# Mutating a nanobody against a bacterial elongation factor EFG domain

The target is a bacterial elongation factor EFG domain-containing protein.

Target sequence: MGAQLIEPIMHVDVFTPDDHVGDVIGDLNRRRGMIKDQMAGATGVRIKGDVPLSEMFGYIGSLRTMTSGRGQFSMEFSHYMPCPQNVAEQVIADVKEANKK

Starting nanobody, numbered sequentially along its chain: QVQLQESGGGLVQAGGSLRLSCAGSGRTSSISVMAWFRQAPGKEREFVSSILWDDGSTVYRDSVKGRFTIARDNAANAVYLQMNSLKPEDTAVYYCAAFRRYSPLSYWGQGTQVTVSS

Predicted structure:
Amino acid sequence: MGAQLIEPIMHVDVFTPDDHVGDVIGDLNRRRGMIKDQMAGATGVRIKGDVPLSEMFGYIGSLRTMTSGRGQFSMEFSHYMPCPQNVAEQVIADVKEANKK
Amino acid sequence: QVQLQESGGGLVQAGGSLRLSCAGSGRTSSISVMAWFRQAPGKEREFVSSILWDDGSTVYRDSVKGRFTIARDNAANAVYLQMNSLKPEDTAVYYCAAFRRYSPLSYWGQGTQVTVSS
């Protein structure tokens, strides 16, 4: 298997009280997430997004801090995504640097 | 470059337990997440569990919560999956995976077969 130039993308489902929605969305965007849906419900807002698995680093702690412990999330595998152009250029640069003697 | 080596798979009766191990070697200092995925024949590879390398927080697929436990050993660059109360639907090849932030490279092991008989 080894290394592959594809990213596992997770379907992330976040519940948060109304007053923290902006913070939750902002954080998901910073993690290279794409917001797919936002639905208000009786107990708060449900936010659905696609986020690279690698960017879920530290998420449970961040969510608890942003939502004063009231946020909850789940995630499941969605799909693999090809490397975006700017990230591919960085990977190529990193491989060149790693190969220098 | 990161190399991953899984072990611990095998044949077990329903209700039984197995413990999978995954050892990482190579350039492991920037790994942000290690995870287990599984793939049954004719199905897509699915997420099982992940553990964050900085604080040890864990995420589980709903169908394995309460039965599977992921754990890490930072000194050994290793991750484990304790699988209890195994069911026939848990039958799959289990893959260890490692990821870095801001990189599309994902590192995968060769997989270890888990077979749960009724």

All structures and binding effects described here are computed predictions rather than measurements.

1. With R to Y at position 101, P to H at position 104 and S to Y at position 106 in place, the binder is predicted to underperform the starting design. The original CDR3 residues all meet the target: R101 lies against target F57, P104 against target E7, C83 and V91, and S106 hydrogen-bonds to the backbone of target Q4 and I6. The candidate cannot be placed reliably, so its contacts are unknown. The starting sequence remains the working design.

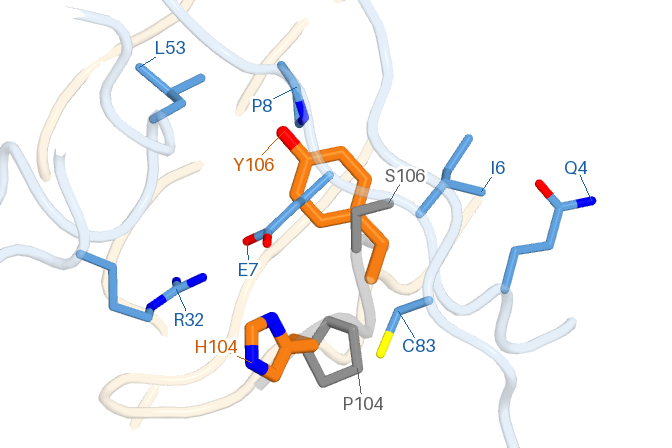
P to H at position 104 and S to Y at position 106 near target Q4, I6 and E7, with old side chains gray, new ones orange and target residues blue. Throughout, dashed lines are the polar contacts of just the one model drawn; the text follows the consensus of the predictions, so the two can differ.

2. If the binder undergoes L to I at position 52, D to N at position 54 and S to T at position 103, its complex is predicted to form far more readily. In CDR2, I52 keeps leucine's contacts with target M56 and F57, while N54 stays against target F57 and adds a hydrogen bond to the backbone of target G58. Binder position 103 remains peripheral. The new bond may help, but no mutation can be credited alone. This candidate becomes the working design.

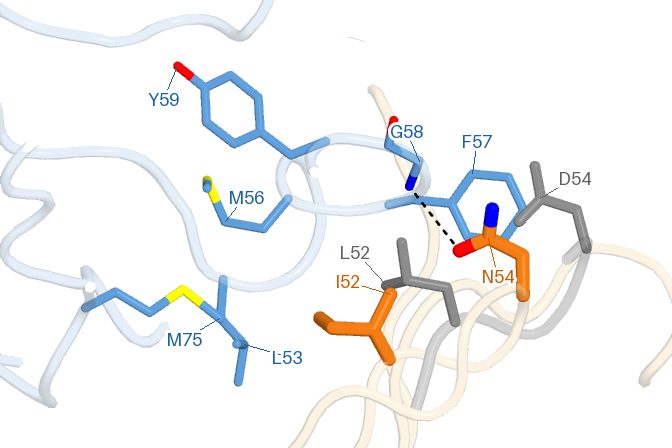
L to I at position 52 and D to N at position 54 beside target M56, F57 and G58.

3. Think of S to L at position 32, N to I at position 54 and R to H at position 101 as a large downgrade to predicted binding. In the working design, S32 and N54 hydrogen-bond to the backbone of target S54 and G58, respectively, and R101 forms a salt bridge with target E55. No dependable complex emerges, but leucine and isoleucine cannot make side-chain hydrogen bonds, and histidine is usually uncharged.

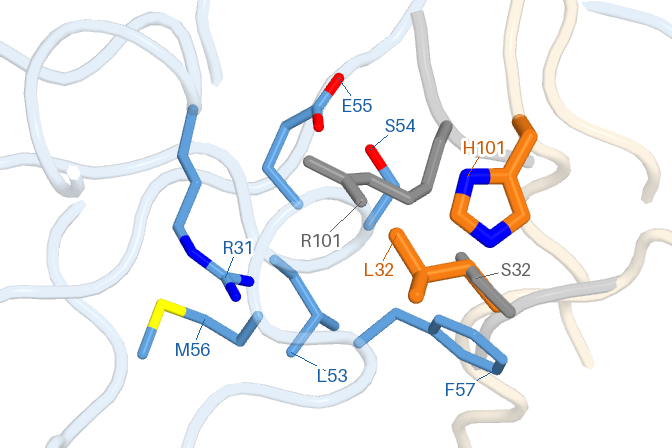
R to H at position 101 and S to L at position 32, overlaid on the earlier pose near target S54, E55 and F57.

4. The candidate with I to K at position 31, F to Y at position 99 and P to Q at position 104 is set against the working design, and its predicted binding is far inferior. Binder I31 only grazes target F57, whereas binder F99 rests on target P8, L53 and S54, and binder P104 on target L5 and E7. The new complex is too uncertain to show which mutation matters.

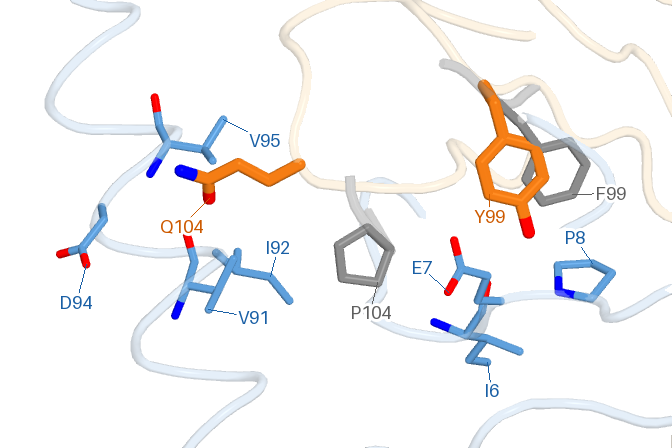
P to Q at position 104 and F to Y at position 99, overlaid on the earlier pose near target E7, P8 and V91.

5. For binding to the target, S to L at position 57 together with V to W at position 59 is predicted to be beneficial. In CDR2, S57 scarcely reaches target I60, but leucine settles against target I60 and F73. Tryptophan keeps valine's contact with target M75 and extends to target M10 and F77. The larger side chains probably cover this hydrophobic patch more fully. Both mutations are carried forward.

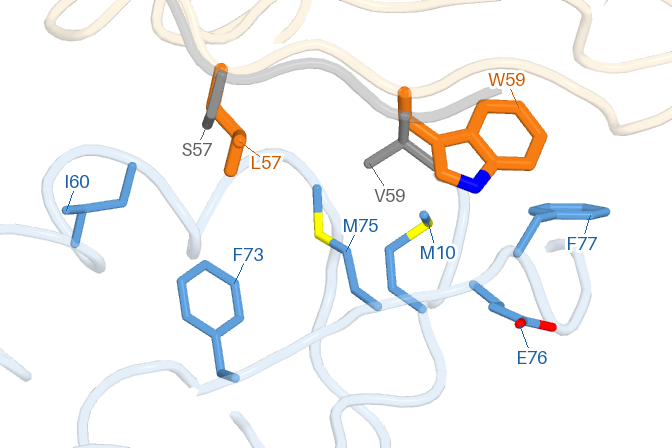
V to W at position 59 and S to L at position 57 with target M10, I60, F73, M75 and F77.

6. With S to A at position 32, V to A at position 33 and Y to G at position 102 in place, the binder is predicted to outperform the working design. In CDR1, A32 trades a hydrogen bond to target S54 for simple packing, and A33 still touches target L53. Binder G102 preserves the backbone hydrogen bond to target E55. Smaller residues may let the loops seat better, since binder S50 and I52 now reach target L53. All three mutations are kept.

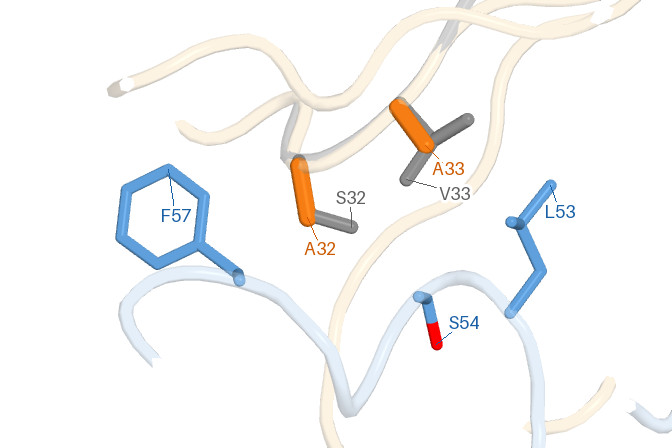
S to A at position 32 and V to A at position 33 beside target L53, S54 and F57.

7. If the binder undergoes N to D at position 54, T to S at position 103 and L to F at position 105, its complex is expected to form far less readily. Binder D54 retains the hydrogen bond to target G58, so that bond does not require asparagine. Binder S103 loses threonine's backbone hydrogen bond to target R32, while binder F105 adds target A3 and V91 to its contacts. These mixed changes do not explain so large a decline.

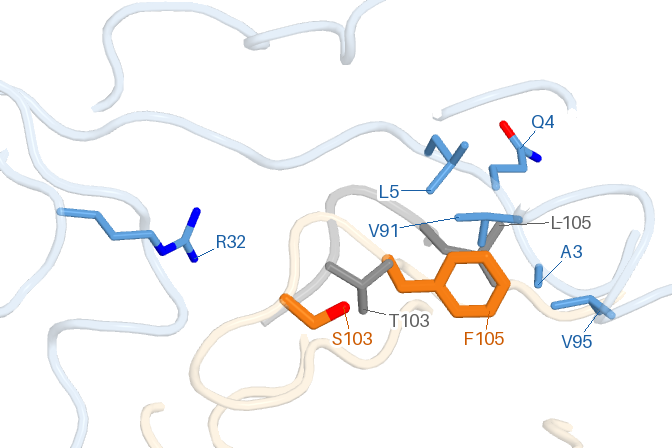
L to F at position 105 and T to S at position 103 near target L5, R32, V91 and V95.

8. Think of S to N at position 50, R to P at position 100 and R to Q at position 101 as a major downgrade to modelled binding. Binder N50 still meets target L53. Proline, which has no backbone NH, loses the hydrogen bond from binder position 100 to target S54, and neutral glutamine keeps contact with target F57 but gives up the salt bridge to target E55. These CDR3 losses plausibly outweigh the contacts gained elsewhere.

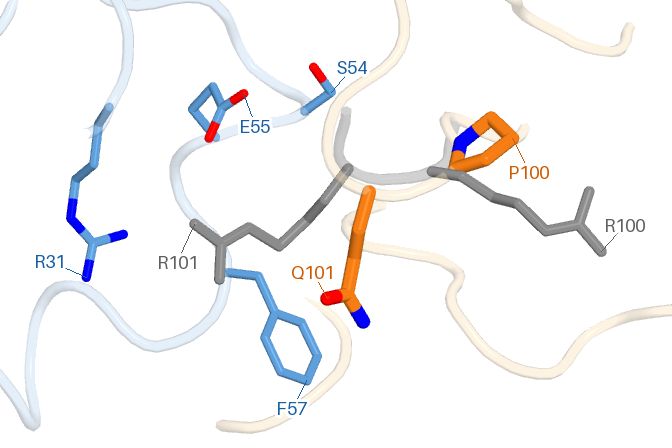
R to Q at position 101 and R to P at position 100 with target R31, S54, E55 and F57.

9. The candidate with I to M at position 52, N to R at position 54 and S to L at position 106 is compared with the working design, and its computed binding is much poorer. Binder I52 ordinarily nestles against target L53, M56 and F57, while binder N54 and S106 hydrogen-bond to the target backbone. Leucine lacks serine's hydroxyl, a possible cost, although no trustworthy structure is available to check it.

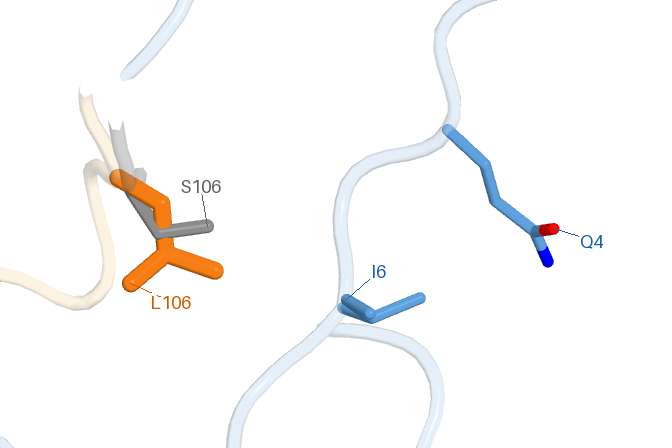
S to L at position 106 beside target Q4 and I6.

10. For binding to the target, the combination of P to Q at position 104, L to Y at position 105 and Y to F at position 107 is predicted to be beneficial. Binder Q104 keeps contact with target E7, exchanges target C83 for P82, and gains a main-chain hydrogen bond with target I6. Binder Y105 lies on target Q4 and L5 instead of L5 and V95, and binder F107 stays on target A3. CDR3 may now pair better with the target's first strand. The working design takes all three mutations.

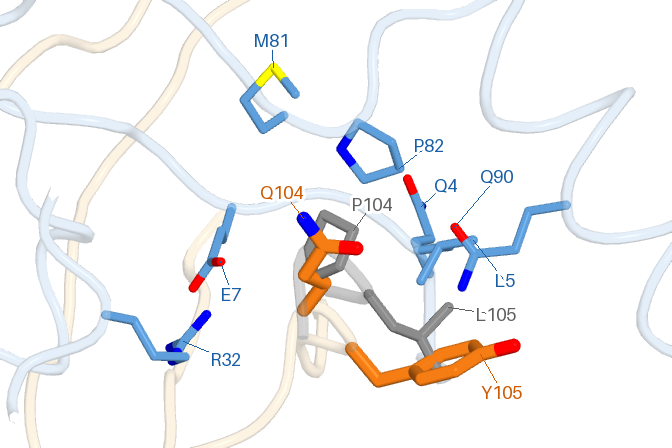
P to Q at position 104 and L to Y at position 105 near target Q4, L5, E7 and P82.

11. With N to S at position 54, F to G at position 99 and S to T at position 106 in place, the binder is predicted to fall far short of the working design. Glycine removes the ring that covers target E7, P8 and L53, serine shortens the side chain that reaches target G58, and threonine adds a methyl group beside the target strand. Any of these could hurt, and the candidate's placement is too doubtful to distinguish them.

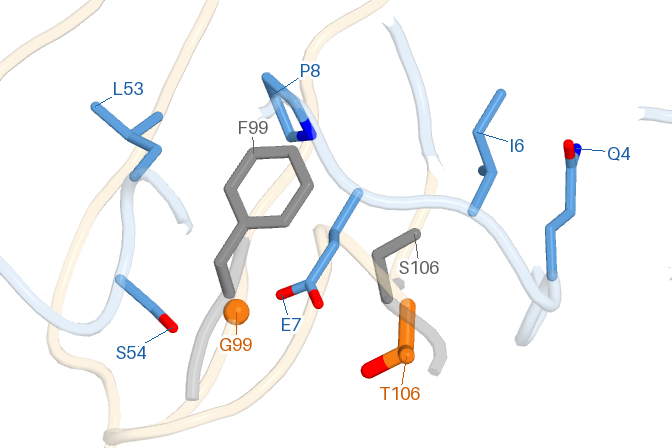
F to G at position 99 and S to T at position 106, overlaid on the earlier pose near target Q4, I6, P8 and L53.

12. If the binder undergoes I to E at position 52, R to F at position 101 and S to E at position 106, its complex is predicted to form much less readily. The binding geometry is unresolved, so only the old contacts offer clues. Binder E52 would bring a charge against nonpolar target L53, M56 and F57, phenylalanine cannot form a salt bridge with target E55, and binder E106 lacks the hydroxyl that bonds to the target strand.

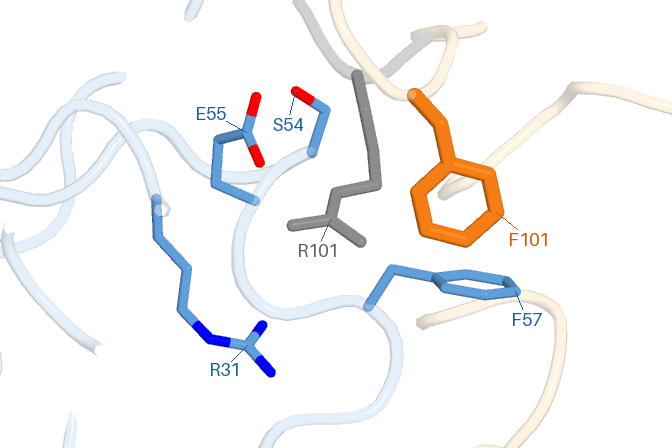
R to F at position 101, overlaid on the earlier pose near target R31, E55 and F57.

13. Think of S to L at position 50, I to V at position 52 and Q to H at position 104 as a steep downgrade to expected binding. Binder S50 and I52 both touch target L53, and binder Q104 lies along target I6, E7 and P82. Enlarging one CDR2 residue while shrinking the other may spoil their shared fit, but no reliable model shows the new contacts.

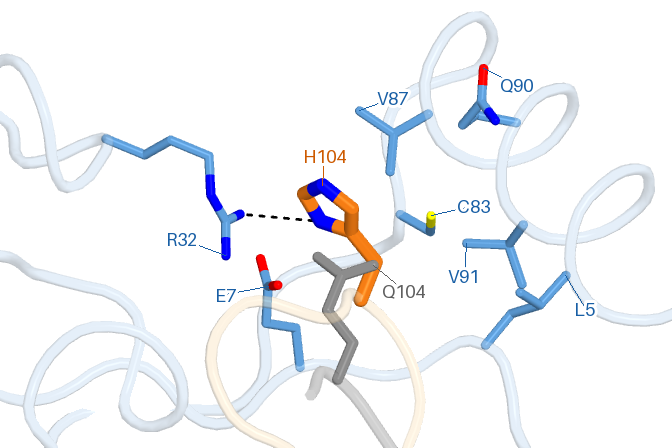
Q to H at position 104 among target L5, E7, R32 and C83.

14. The candidate with A to S at position 32, L to T at position 57 and T to S at position 103 is set against the working design, and its modelled binding is far inferior. Binder S32 regains its hydrogen bond to target S54, and binder position 103 stays at the margin. Binder T57, however, only brushes target I60, F73 and M75, which leucine covers. Lost hydrophobic packing is a likely contributor.

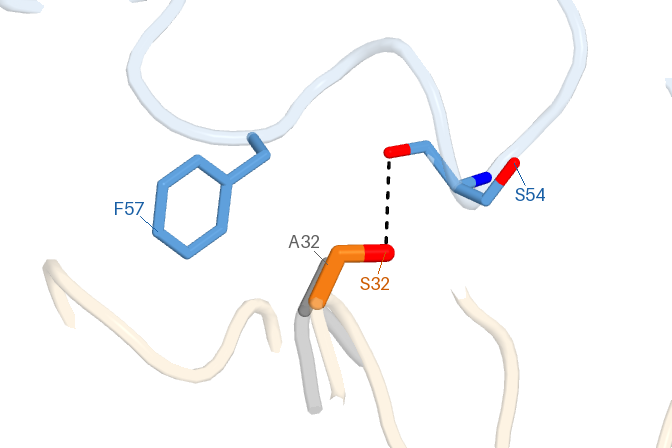
A to S at position 32 beside target S54 and F57.

15. For binding to the target, the combination of L to T at position 57, Q to P at position 104 and Y to L at position 105 is predicted to be very harmful. Threonine again falls short of the hydrophobic patch, and binder W59 loses target M75. In CDR3, P104 keeps the main-chain bond with target I6, and L105 meets target A3, L5 and V95. The clearer damage is in CDR2, though the two reversions may contribute.

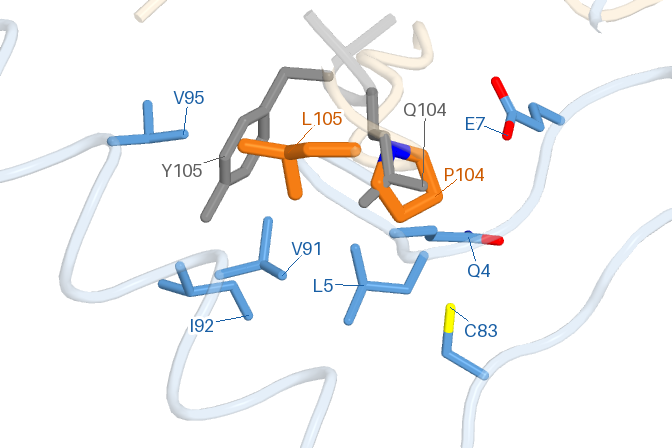
Q to P at position 104 and Y to L at position 105 near target L5, E7, C83 and V95.

16. With N to K at position 54, R to L at position 101 and F to G at position 107 in place, the binder is expected to underperform the working design by a wide margin. The mutations remove the amide that bonds to target G58, the charge that pairs with target E55 and the ring that rests on target A3. What replaces those contacts is unknown, because the candidate has no well-defined position on the target.

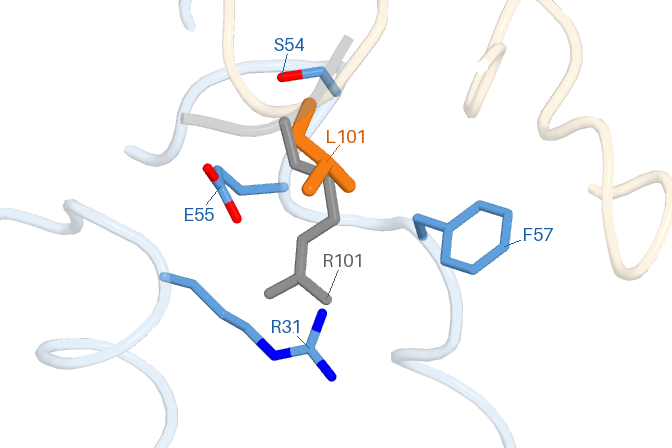
R to L at position 101, overlaid on the earlier pose near target R31, E55 and F57.

17. If the binder undergoes A to N at position 32, S to K at position 50 and W to V at position 59, its complex is predicted to form far less readily. Larger polar residues may crowd target L53, S54 and F57, and valine is unlikely to span target M10, M75 and F77 as tryptophan does. Both ideas rest on the old contacts, since the new arrangement is uncertain.

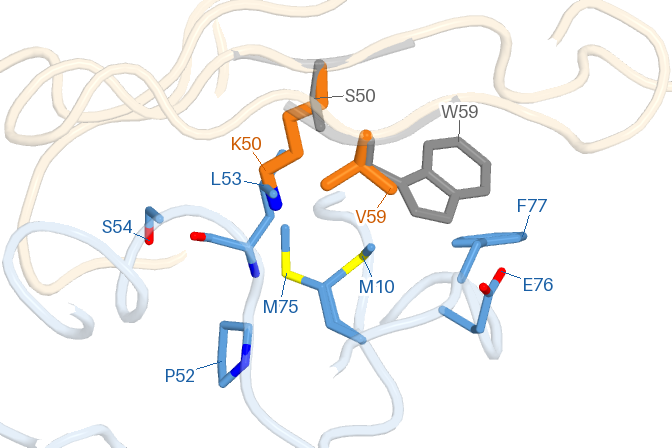
W to V at position 59 and S to K at position 50, overlaid on the earlier pose near target M10, L53, M75 and F77.

18. Think of L to V at position 57 and G to A at position 102 as a large downgrade to computed binding. Valine is nonpolar yet hardly reaches target I60 and M75 and loses target F73, suggesting that length matters here. Binder A102 keeps its backbone bond to target E55, but binder Q104 loses its contacts with target I6, E7 and P82, perhaps because the added methyl group reshapes CDR3. Either mutation could be responsible.

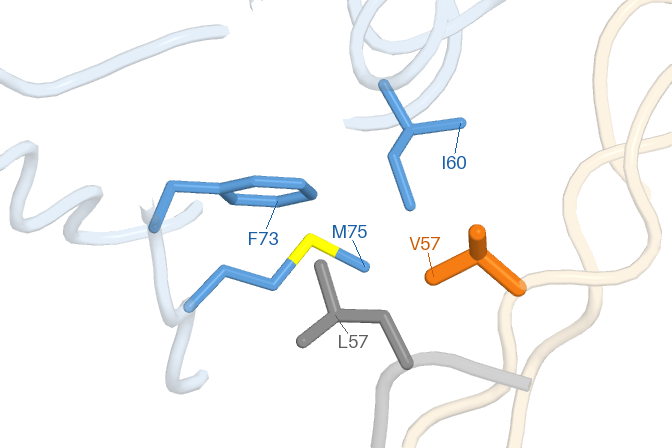
L to V at position 57 with target I60, F73 and M75.

The best design overall is candidate 10, which also carries the mutations of candidates 2, 5 and 6. Its interface is modelled with confidence, and it is predicted to bind far better than the starting nanobody.

Final sequence: QVQLQESGGGLVQAGGSLRLSCAGSGRTSSIAAMAWFRQAPGKEREFVSSIIWNDGLTWYRDSVKGRFTIARDNAANAVYLQMNSLKPEDTAVYYCAAFRRGTQYSFWGQGTQVTVSS

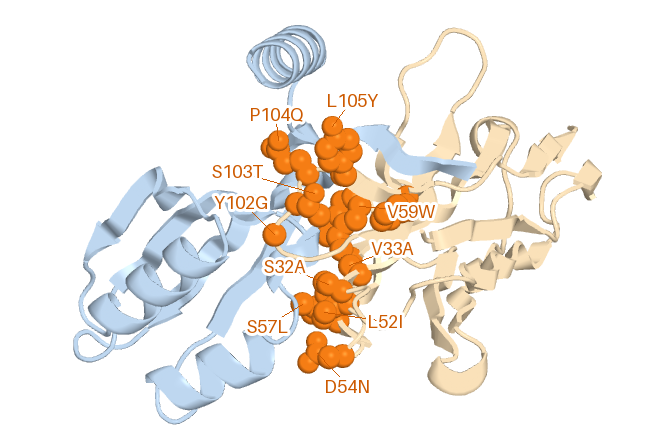
The whole final complex, with the target pale blue, the binder pale orange and side chains that differ from the start as orange spheres.

The predictions favor a binder that covers the target's hydrophobic surface and pairs with its first strand, although these preferences are inferred from mutations made in groups. Binder position 57 suits a nonpolar side chain with leucine's reach to target I60, F73 and M75, and position 59 a large aromatic one across target M10, M75 and F77. Around target L53 to G58, the favored binder combines hydrophobic I52 and F99 with small A32, A33 and S50 and a hydrogen-bonding N54.

In CDR3, the predictions favor a free backbone NH at position 100, arginine at 101 for target E55, glycine at 102 and threonine at 103. Binder Q104, Y105, S106 and F107, followed by framework W108, then run along target G2 to E7, combining backbone pairing with side-chain packing. The changes to avoid in the binder are those that accompany predicted losses: shortening L57, putting bulk or charge at positions 32, 50 and 52, removing the ring of F99 or the charge of R101, and replacing S106 with a larger residue.